# Fitting a nanobody to a Pcc1-like subunit

How does a binder grip a mostly helical surface where small nonpolar side chains sit among charged ones? Covering the nonpolar groups releases water, but any polar group buried along with them needs a new partner. That is the problem posed by this site on the Pcc1-like subunit of the KEOPS complex from Methanomassiliicoccales. All structures and binding changes here come from computer prediction rather than laboratory measurement.

Target: MMSLELEVTYPDAASARAVMDALGPDNKGYVASEQRDSTIVFRMEAESAGTMRNTADDLLACLKVAEESVGLATERD

Starting nanobody: QVQLVESGGGLVQPGGSLRLSCAASGFTIGDYYMYWVRQAPGKGPEWLSHMSKDNYHIKYTDSVKGRFTISRDNAKNTLYLQMNSLKPDDTAVYYCVAADIDYDEGSYWGQGTQVTVSS

This is the structural model for those sequences.
């Protein structure tokens, strides 16, 4: 059993909330998420490094799309 | 040239069905995480569903689970969203998105297709 915690901090709480909403519903079984003011904390558990890598990759792709949808991508819209 | 073109939107009565299509050109959809995202008037964008690139790992948001089905046809390089039991709350612009985890590169977005569910 291994675990990973990823913290992502946005310019303000409203931005973090917009990203949380764009990500959609509660992630059951693989990834738990929680907003703390301007930060979103993601937690995931996996039984192997391969499963952890796949779960993290899926989350990062979802996060990338969520940020782009709310205009918080690393490049300008 | 990379392009995603959505089609199949329109006006439908509550309880009706629509099938959205997203035709991709300039890349192979099988190599990307493919998404459906919608934005309703006055609301922020909402992730609905996606398919992973490595496995047919498919996820849905709770509000559409059991009503919407994401699928793809690799031979036509096209992503689909079958929408059944439509509700007025489903009224939105629906976007197709193709993403890779390479953060040096933005995702590809379609222009969106309007779905309106009204009597």
């Amino acid at each position: 059993m291994m675990s990973l915690e990823l913290e992502v901090t946005y310019p303000d709480a409203a931005s973090a909330r917009a990203v949380m909403d764009a990500l959609g519903p509660d992630n059951k079984g693989y990834v738990a998420s929680e907003q703390r003011d301007s930060t979103i904390v993601f937690r995931m558990e996996a039984e192997s490094a391969g499963t952890m890598r796949n779960t993290a990759d899926d989350l990062l792709a979802c996060l990338k799309v969520a940020e782009e949808s709310v205009g918080l991508a690393t490049e300008r819209d | 040239q990379v392009q995603l073109v959505e089609s199949g939107g329109g006006l439908v009565q509550p309880g009706g069905s629509l099938r959205l299509s997203c035709a991709a050109s300039g890349f192979t959809i099988g190599d990307y995480y493919m998404y459906w995202v919608r934005q309703a008037p006055g609301k922020g964008p909402e992730w609905l569903s996606h398919m992973s690139k490595d496995n047919y790992h498919i996820k849905y948001t709770d509000s559409v689970k059991g009503r919407f089905t994401i699928s793809r046809d690799n031979a036509k390089n096209t992503l689909y969203l079958q929408m059944n039991s439509l509700k007025p709350d489903d009224t939105a612009v629906y976007y197709c998105v193709a993403a890779d985890i390479d953060y040096d590169e933005g995702s590809y977005w379609g222009q969106g297709t309007q779905v309106t569910v009204s009597s």

Residues are numbered sequentially along each chain, not by an antibody scheme. Swaps are always in the binder, and each trial modifies the template, the best design so far.

At the start, the binder's CDR1 and CDR3 loops lie against the target helix running through D57, A61, K64, V65 and E68. CDR2 meets target D58, while the framework reaches target A22, L23 and the helix around S69.

## Trial 1

The swaps are Y to D at position 33 in CDR1, with I to L at 101 and Y to W at 103 in CDR3. Y33 rests on target D58 and A61, I101 lies against target D57 and A61, and Y103 grazes target K64. How does binding respond?

Result: Predicted affinity falls, and no reliable binding arrangement emerges. An aspartate facing target D58 may be repelled, though any of the swaps could contribute.

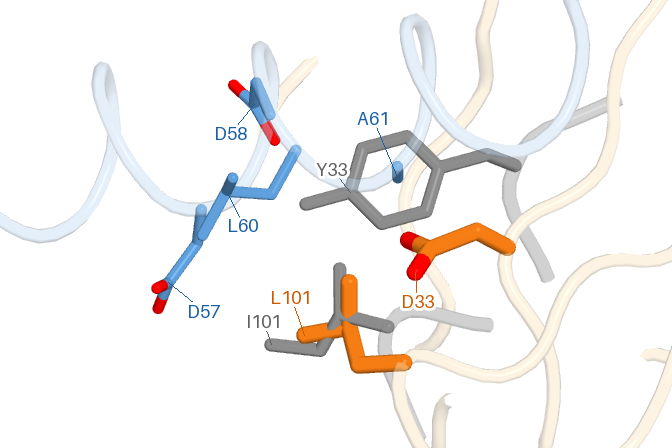
The I101L and Y33D swaps near target D57, D58, L60 and A61, with old side chains gray, new ones orange and target residues blue. These views use one predicted model apiece and draw its polar contacts as dashes; the text goes by what most predictions agree on, which may be fewer bonds.

## Trial 2

The swap is Y to F at position 35 in CDR1. The tyrosine covers target A61, C62 and V65 and hydrogen bonds to the backbone of the first two. What does removing its hydroxyl do?

Result: Predicted affinity rises, and F35 enters the template. The ring keeps the same packing without the hydrogen bonds. Helical backbone groups already have partners, so the hydroxyl probably costs more to bury than it repays.

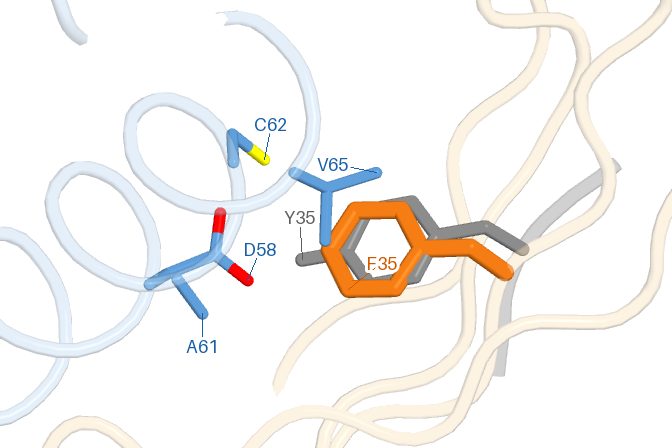
Y35F beside target A61, C62 and V65.

## Trial 3

In CDR3, the swaps are Y to R at position 103, G to S at 106 and S to A at 107. Y103 brushes target K64, and G106 brushes target K64 and E68. S107 hydrogen bonds to target E68 through both backbone and side chain. What follows?

Result: Predicted affinity holds about level, so the template stays. A107 keeps the backbone bond and packs against target K64, suggesting that the serine hydroxyl is dispensable. R103 grazes target R76, S106 remains peripheral, and binder W47 loses its backbone bond to target A22.

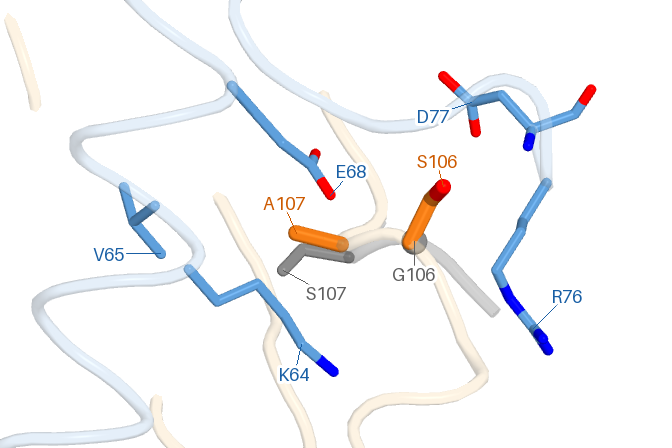
S107A and G106S near target K64, V65 and E68.

## Trial 4

The swaps are F to L at position 35, Y to F at 103 and S to R at 107. F35 covers target A61, C62 and V65, Y103 skims target K64, and S107 bonds to target E68. Which way does binding move?

Result: Predicted affinity falls sharply, leaving no dependable model of the complex. Leucine may cover the helix less well than a ring, or arginine may crowd position 107 despite the acid nearby.

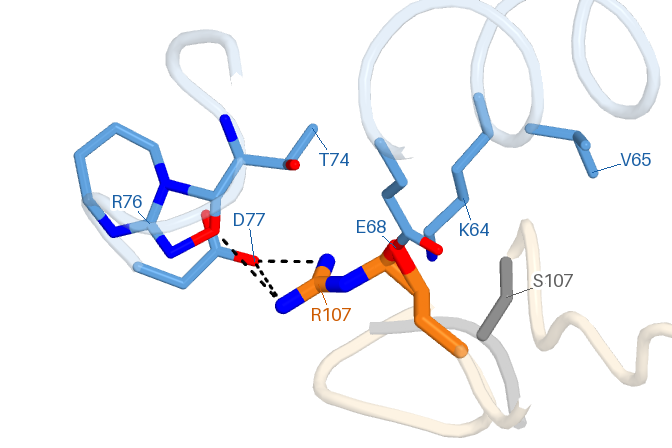
S107R with target K64, V65, E68 and R76.

## Trial 5

The swap is Y to F at position 33, whose ring lies across target D57, D58 and A61. Does this hydroxyl matter?

Result: Predicted affinity is essentially unchanged, and the template keeps tyrosine. Phenylalanine touches the same residues, so the ring appears to do the work.

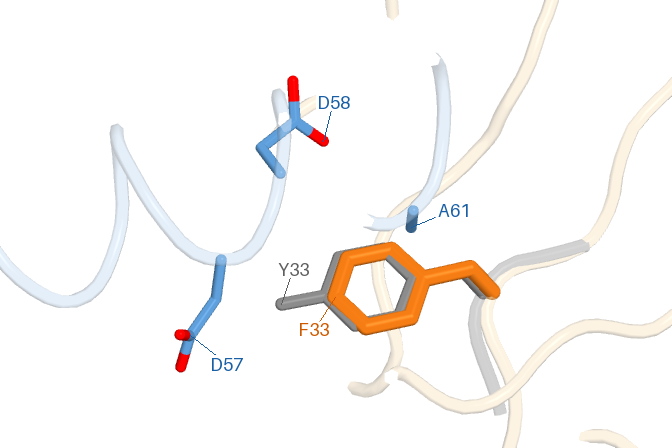
Y33F beside target D57, D58 and A61.

## Trial 6

The swaps are F to I at position 35, Y to R at 56 in CDR2 and E to D at 105 in CDR3. F35 spans target A61, C62 and V65, Y56 leans on target N54, and the backbone of E105 bonds to target K64. What is the effect?

Result: Predicted affinity falls. I35 reaches only V65, R56 finds no lasting partner, and D105 keeps the backbone bond. Binder W47 gains contact with target C62, but binder H50 loses its bond to target D58. Poorer coverage of the helix is one plausible cause.

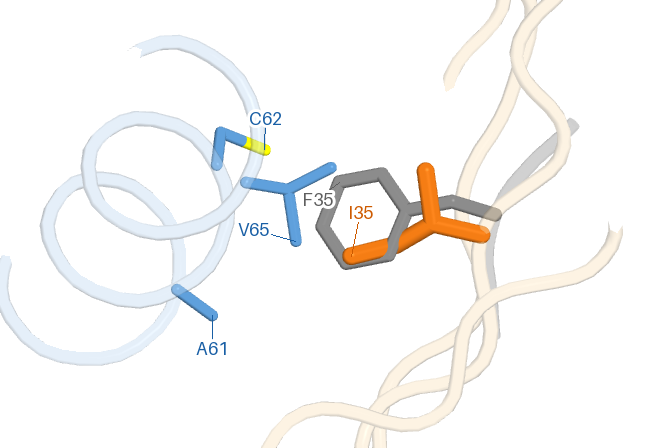
F35I beside target A61, C62 and V65.

## Trial 7

The swap is D to N at position 100 in CDR3, where the backbone hydrogen bonds to target K64. What happens when the charge goes?

Result: Predicted affinity barely moves, and D100 stays. The asparagine adds a side-chain bond to K64, and binder Y103 bonds to the backbone of target L60 and K64, while binder P45 leaves target V70. Extra hydrogen bonds need not give a net gain, perhaps because they replace bonds to water.

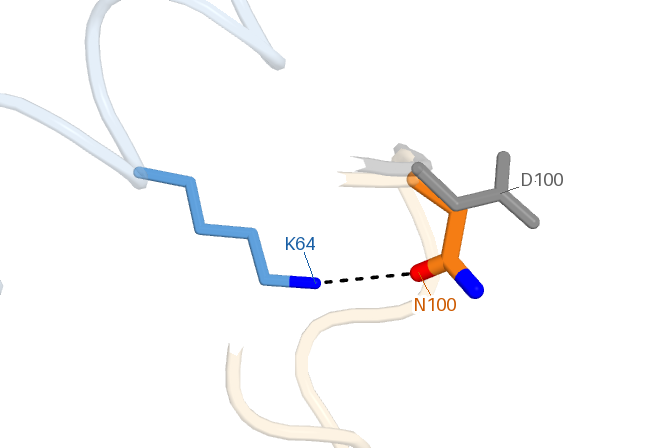
D100N beside target K64.

## Trial 8

The swaps are F to Y at position 35 and I to V at 101. F35 sits on target A61, C62 and V65, and I101 on target D57, L60 and A61. How does the pair fare?

Result: Predicted affinity falls. Y35 regains its bonds to the target backbone, and V101 touches only D57. Binder P45 loses target V70, and binder W47 loses its bond to target A22. Given trial 2, the restored hydroxyl is the likelier cause.

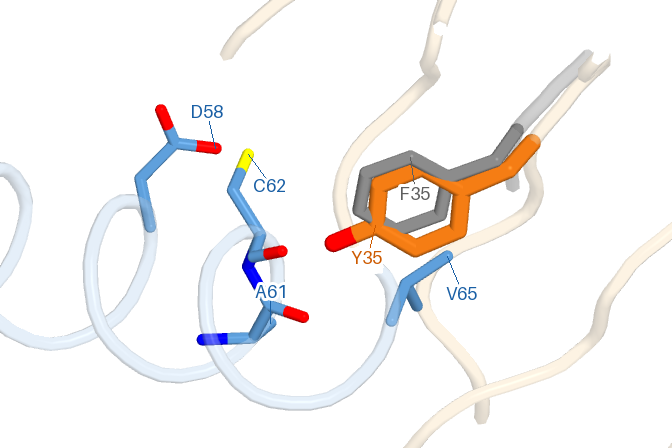
F35Y beside target A61, C62 and V65.

## Trial 9

The swaps are Y to N at position 56, V to F at 97 in CDR3 and G to Y at 106. Y56 contacts target N54, V97 meets target V65, and G106 grazes target K64 and E68. What comes of moving the rings around?

Result: There is a steep fall in predicted affinity, with no trustworthy placement of the binder. Large rings replacing small residues next to the helix may leave too little room, though neither is tested alone.

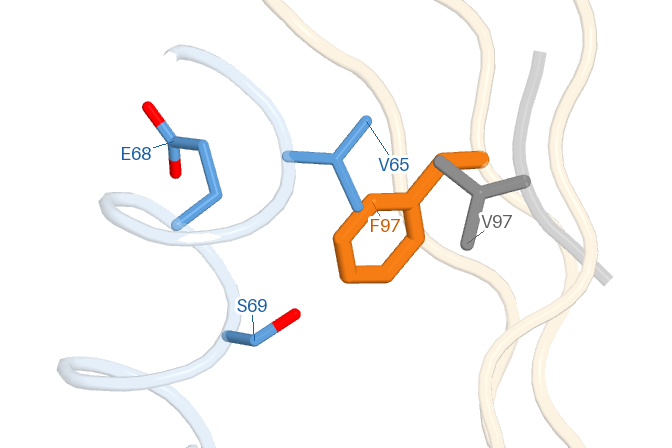
V97F near target V65, E68 and S69.

## Trial 10

The swaps are I to R at position 101, Y to E at 103 and S to G at 107. I101 lies on target D57, L60 and A61, Y103 brushes target K64, and S107 bonds to target E68. How does this more charged loop behave?

Result: Predicted affinity falls a long way, and the binder's position becomes uncertain. Although the new charges could in principle pair with target D57 and K64, they may not make up for lost nonpolar packing. Glycine may also loosen the loop.

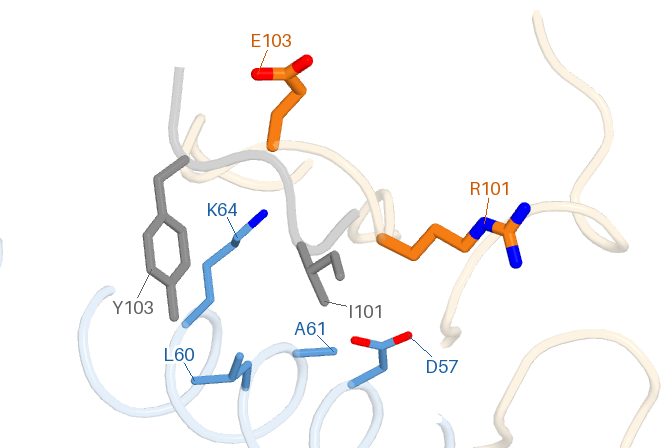
I101R and Y103E near target D57, L60, A61 and K64.

## Trial 11

The swaps are Y to H at position 33, Y to L at 56 and S to N at 107. Y33 covers target D57, D58 and A61, Y56 touches target N54, and S107 bonds to target E68. What is the outcome?

Result: Predicted affinity falls, and the complex cannot be modelled with confidence. A smaller, more polar ring at 33 or extra bulk at 107 could be responsible.

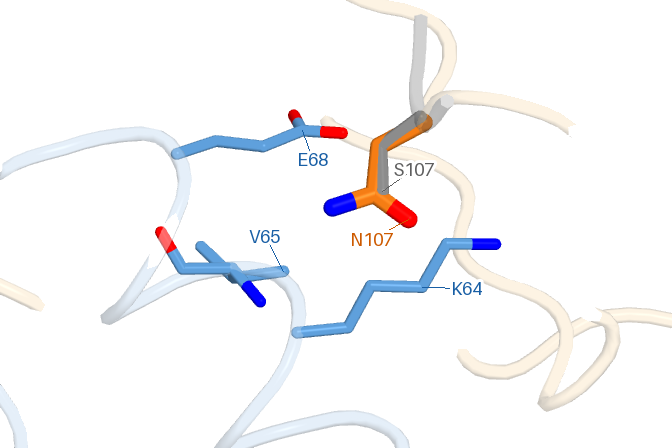
S107N near target K64, V65 and E68.

## Trial 12

The swaps are Y to F at position 33, H to T at 57 in CDR2 and S to A at 107. Y33 rests on target D57, D58 and A61, H57 skims target N54 and D58, and S107 bonds to target E68. How do they act together?

Result: Predicted affinity rises, and all three join the template. F33 keeps its contacts, T57 grazes only D58, and A107 packs on target K64 while retaining the backbone bond to E68. F33 and A107 each appear in earlier neutral trials, so the gain may come from T57 or from the combination.

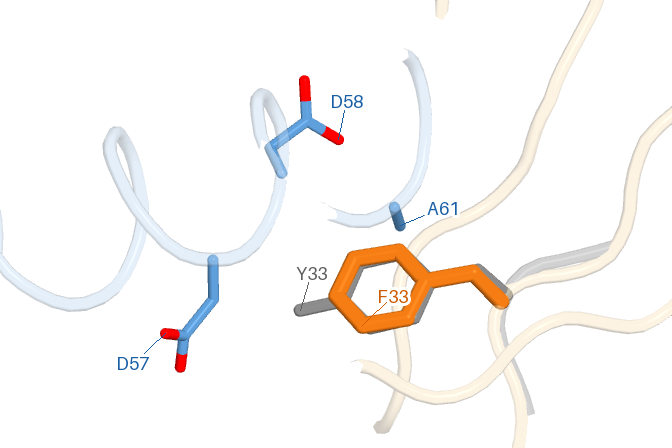
Y33F beside target D57, D58 and A61.

## Trial 13

The swaps are F to H at position 33, D to E at 100 and D to N at 102 in CDR3. F33 covers target D57, D58 and A61, while D100 and D102 bond to target K64 through their backbones. What changes?

Result: Predicted affinity falls. H33 misses D57, and N102 loses steady contact, although E100 keeps its bond. Binder T57 gains a bond to target D58, but binder H50 and K59 lose their hydrogen bond and salt bridge to it, and binder W47 leaves target N27. The disruption around D58 may explain the decline.

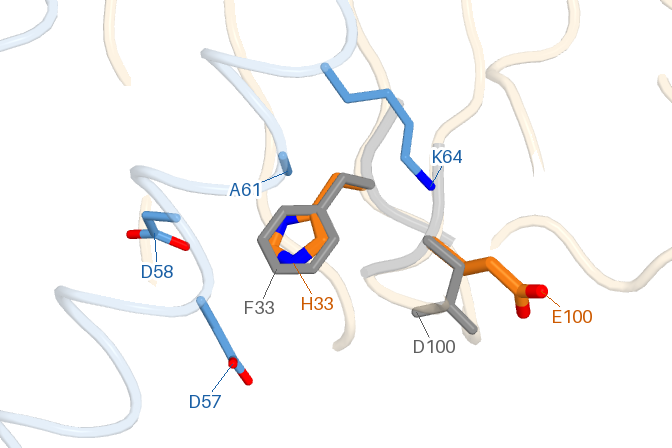
F33H and D100E near target D57, D58, A61 and K64.

## Trial 14

The swap is D to N at position 100, whose backbone still bonds to target K64. What does it do in the current template?

Result: Again predicted affinity stays about the same, and the swap is not kept. N100 adds its side-chain bond to K64, and binder Y56 bonds to the backbone of target N54. Acid and amide seem to serve equally well.

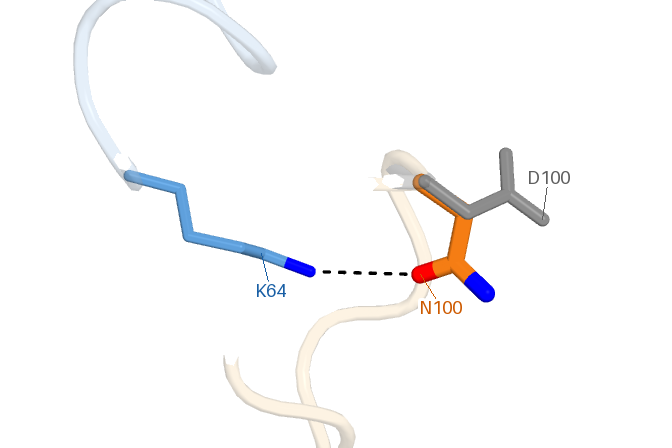
D100N next to target K64.

## Trial 15

The swaps are V to P at position 97 and D to N at 100. V97 packs against target V65, and the backbone of D100 bonds to target K64. How does this pairing perform?

Result: Predicted affinity rises, and both swaps enter the template. The new residues keep the same contacts. Since N100 alone is neutral, proline probably makes the difference, perhaps by stiffening the base of CDR3 in a shape suited to binding.

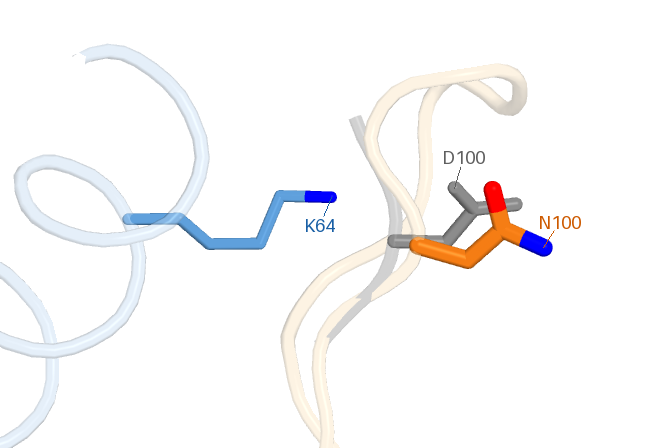
D100N with target K64.

## Trial 16

The swaps are K to P at position 53 in CDR2, I to V at 101 and G to S at 106. K53 has no lasting target contact, I101 lies on target D57, L60 and A61, and G106 brushes target K64 and E68. Where does this lead?

Result: Predicted affinity rises, and the template takes all three. P53 has no steady partner, V101 touches only D57, and S106 stays marginal. The contacts do not explain the gain, though adding proline and replacing glycine could both steady the loops.

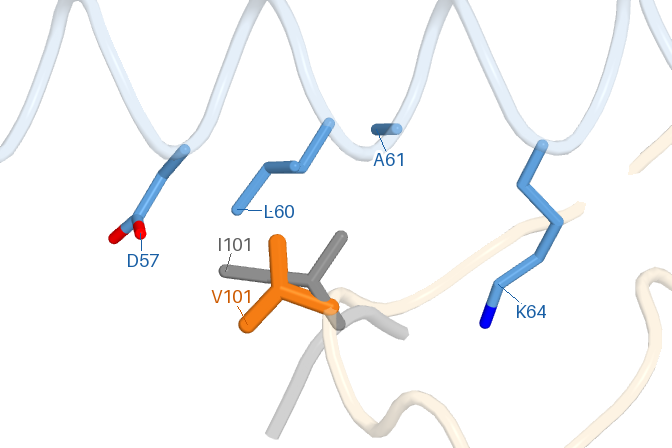
I101V near target D57, L60 and A61.

## Trial 17

The swaps are F to K at position 33, K to L at 59 in CDR2 and N to E at 100. F33 covers target D57, D58 and A61. K59 forms a salt bridge with target D58 and bonds to the backbone of target N27, while N100 bonds to target K64. What does redistributing the charges do?

Result: Predicted affinity falls heavily. K33 takes over the salt bridge and touches A61, but L59 has no steady contact and E100 only grazes target A61 and K64. Binder W47, T61 and D62 lose their hold on target D26 and N27, while binder Y95 gains target L72. The relocated salt bridge apparently cannot offset these losses.

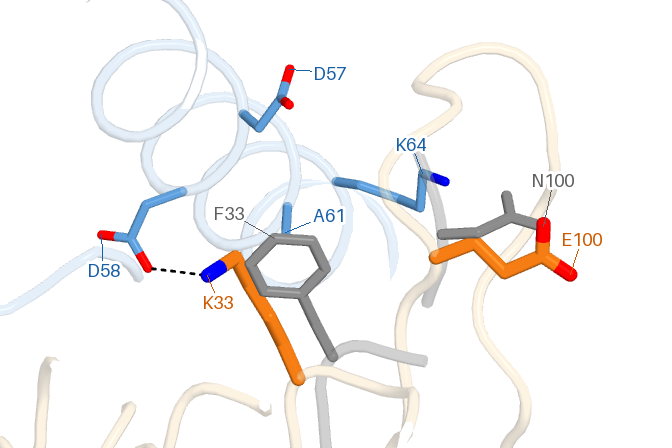
F33K and N100E near target D57, D58, A61 and K64.

## Trial 18

The swaps are N to G at position 55 in CDR2, with Y to L at 103 and D to N at 104 in CDR3. Y103 packs against target L60, and the other two make no steady target contact. How does binding respond here?

Result: Predicted affinity rises, and all three are carried forward. L103 only skims L60, and G55 and N104 have no lasting partners, so contacts offer no explanation. Glycine might ease a turn, or losing an acid might suit this acidic target.

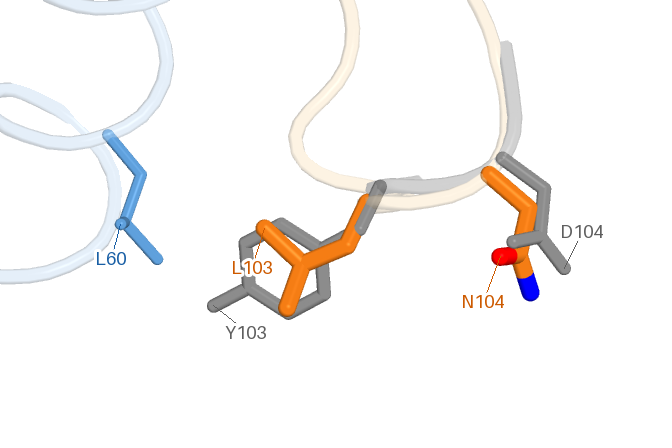
Y103L and D104N near target L60.

## Trial 19

The swaps are F to K at position 33, V to Y at 101 and A to N at 107. F33 lies across target D57, D58 and A61, and V101 touches target D57. A107 packs on target K64, with its backbone bonded to target E68. What is the effect of this set?

Result: Predicted affinity falls steeply, and no credible complex emerges. Losing the ring at 33 and enlarging 101 and 107 could each spoil the fit.

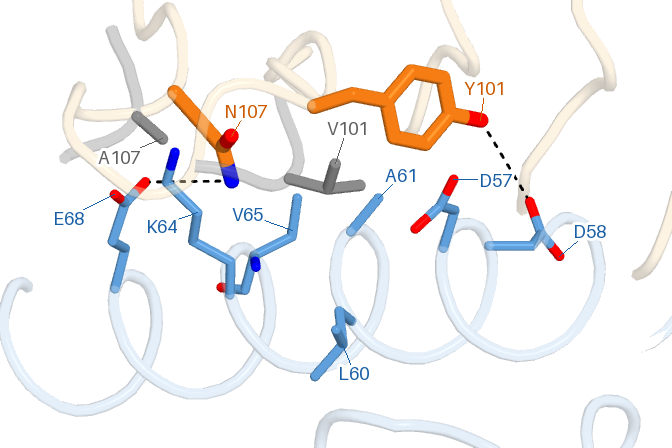
A107N and V101Y near target D57, A61, K64 and E68.

## What this target wants

The best design comes from trial 18. Its predicted affinity is far above that of the start, and its interface is modelled with confidence.

Final nanobody: QVQLVESGGGLVQPGGSLRLSCAASGFTIGDYFMFWVRQAPGKGPEWLSHMSPDGYTIKYTDSVKGRFTISRDNAKNTLYLQMNSLKPDDTAVYYCPAANVDLNESAYWGQGTQVTVSS

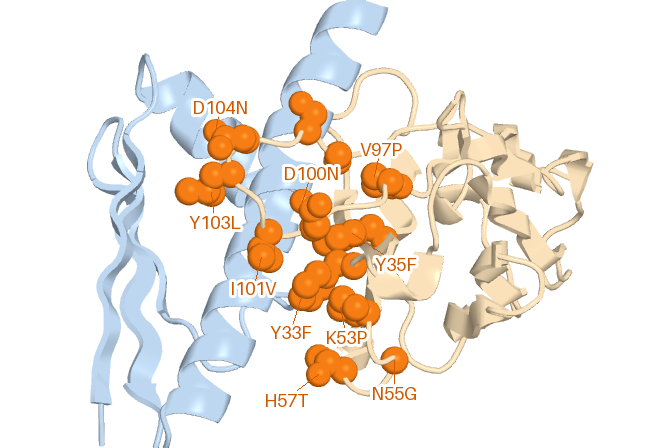
The whole final complex, with the target pale blue, the binder pale orange and side chains that differ from the start shown as orange spheres.

The predictions favor nonpolar cover for the target helix. The clearest preference is phenylalanine at binder position 35, over target A61, C62 and V65. Position 33 suits phenylalanine or tyrosine across target D57, D58 and A61. Compact side chains fit nearby: proline at 97, valine or isoleucine at 101, and alanine or serine at 107.

Polar contacts surround this core. Binder H50 and K59 hold target D58, while CDR3 binds target K64 and E68 largely through its backbone, with asparagine or aspartate acceptable at 100. In the framework, W47, T61 and D62 engage target A22, D26 and N27, and P45 and W109 cover the stretch from target V65 to V70.

The predictions disfavor a hydroxyl on the ring at 35. Designs also fare worse with an aliphatic residue there, a charge or histidine at 33, bulkier residues at 97, 101 or 107, or the loss of K59, although those swaps always come with others. Overall, the models favor close nonpolar fit with the existing polar anchors intact, and extra hydrogen bonds alone bring no predicted gain.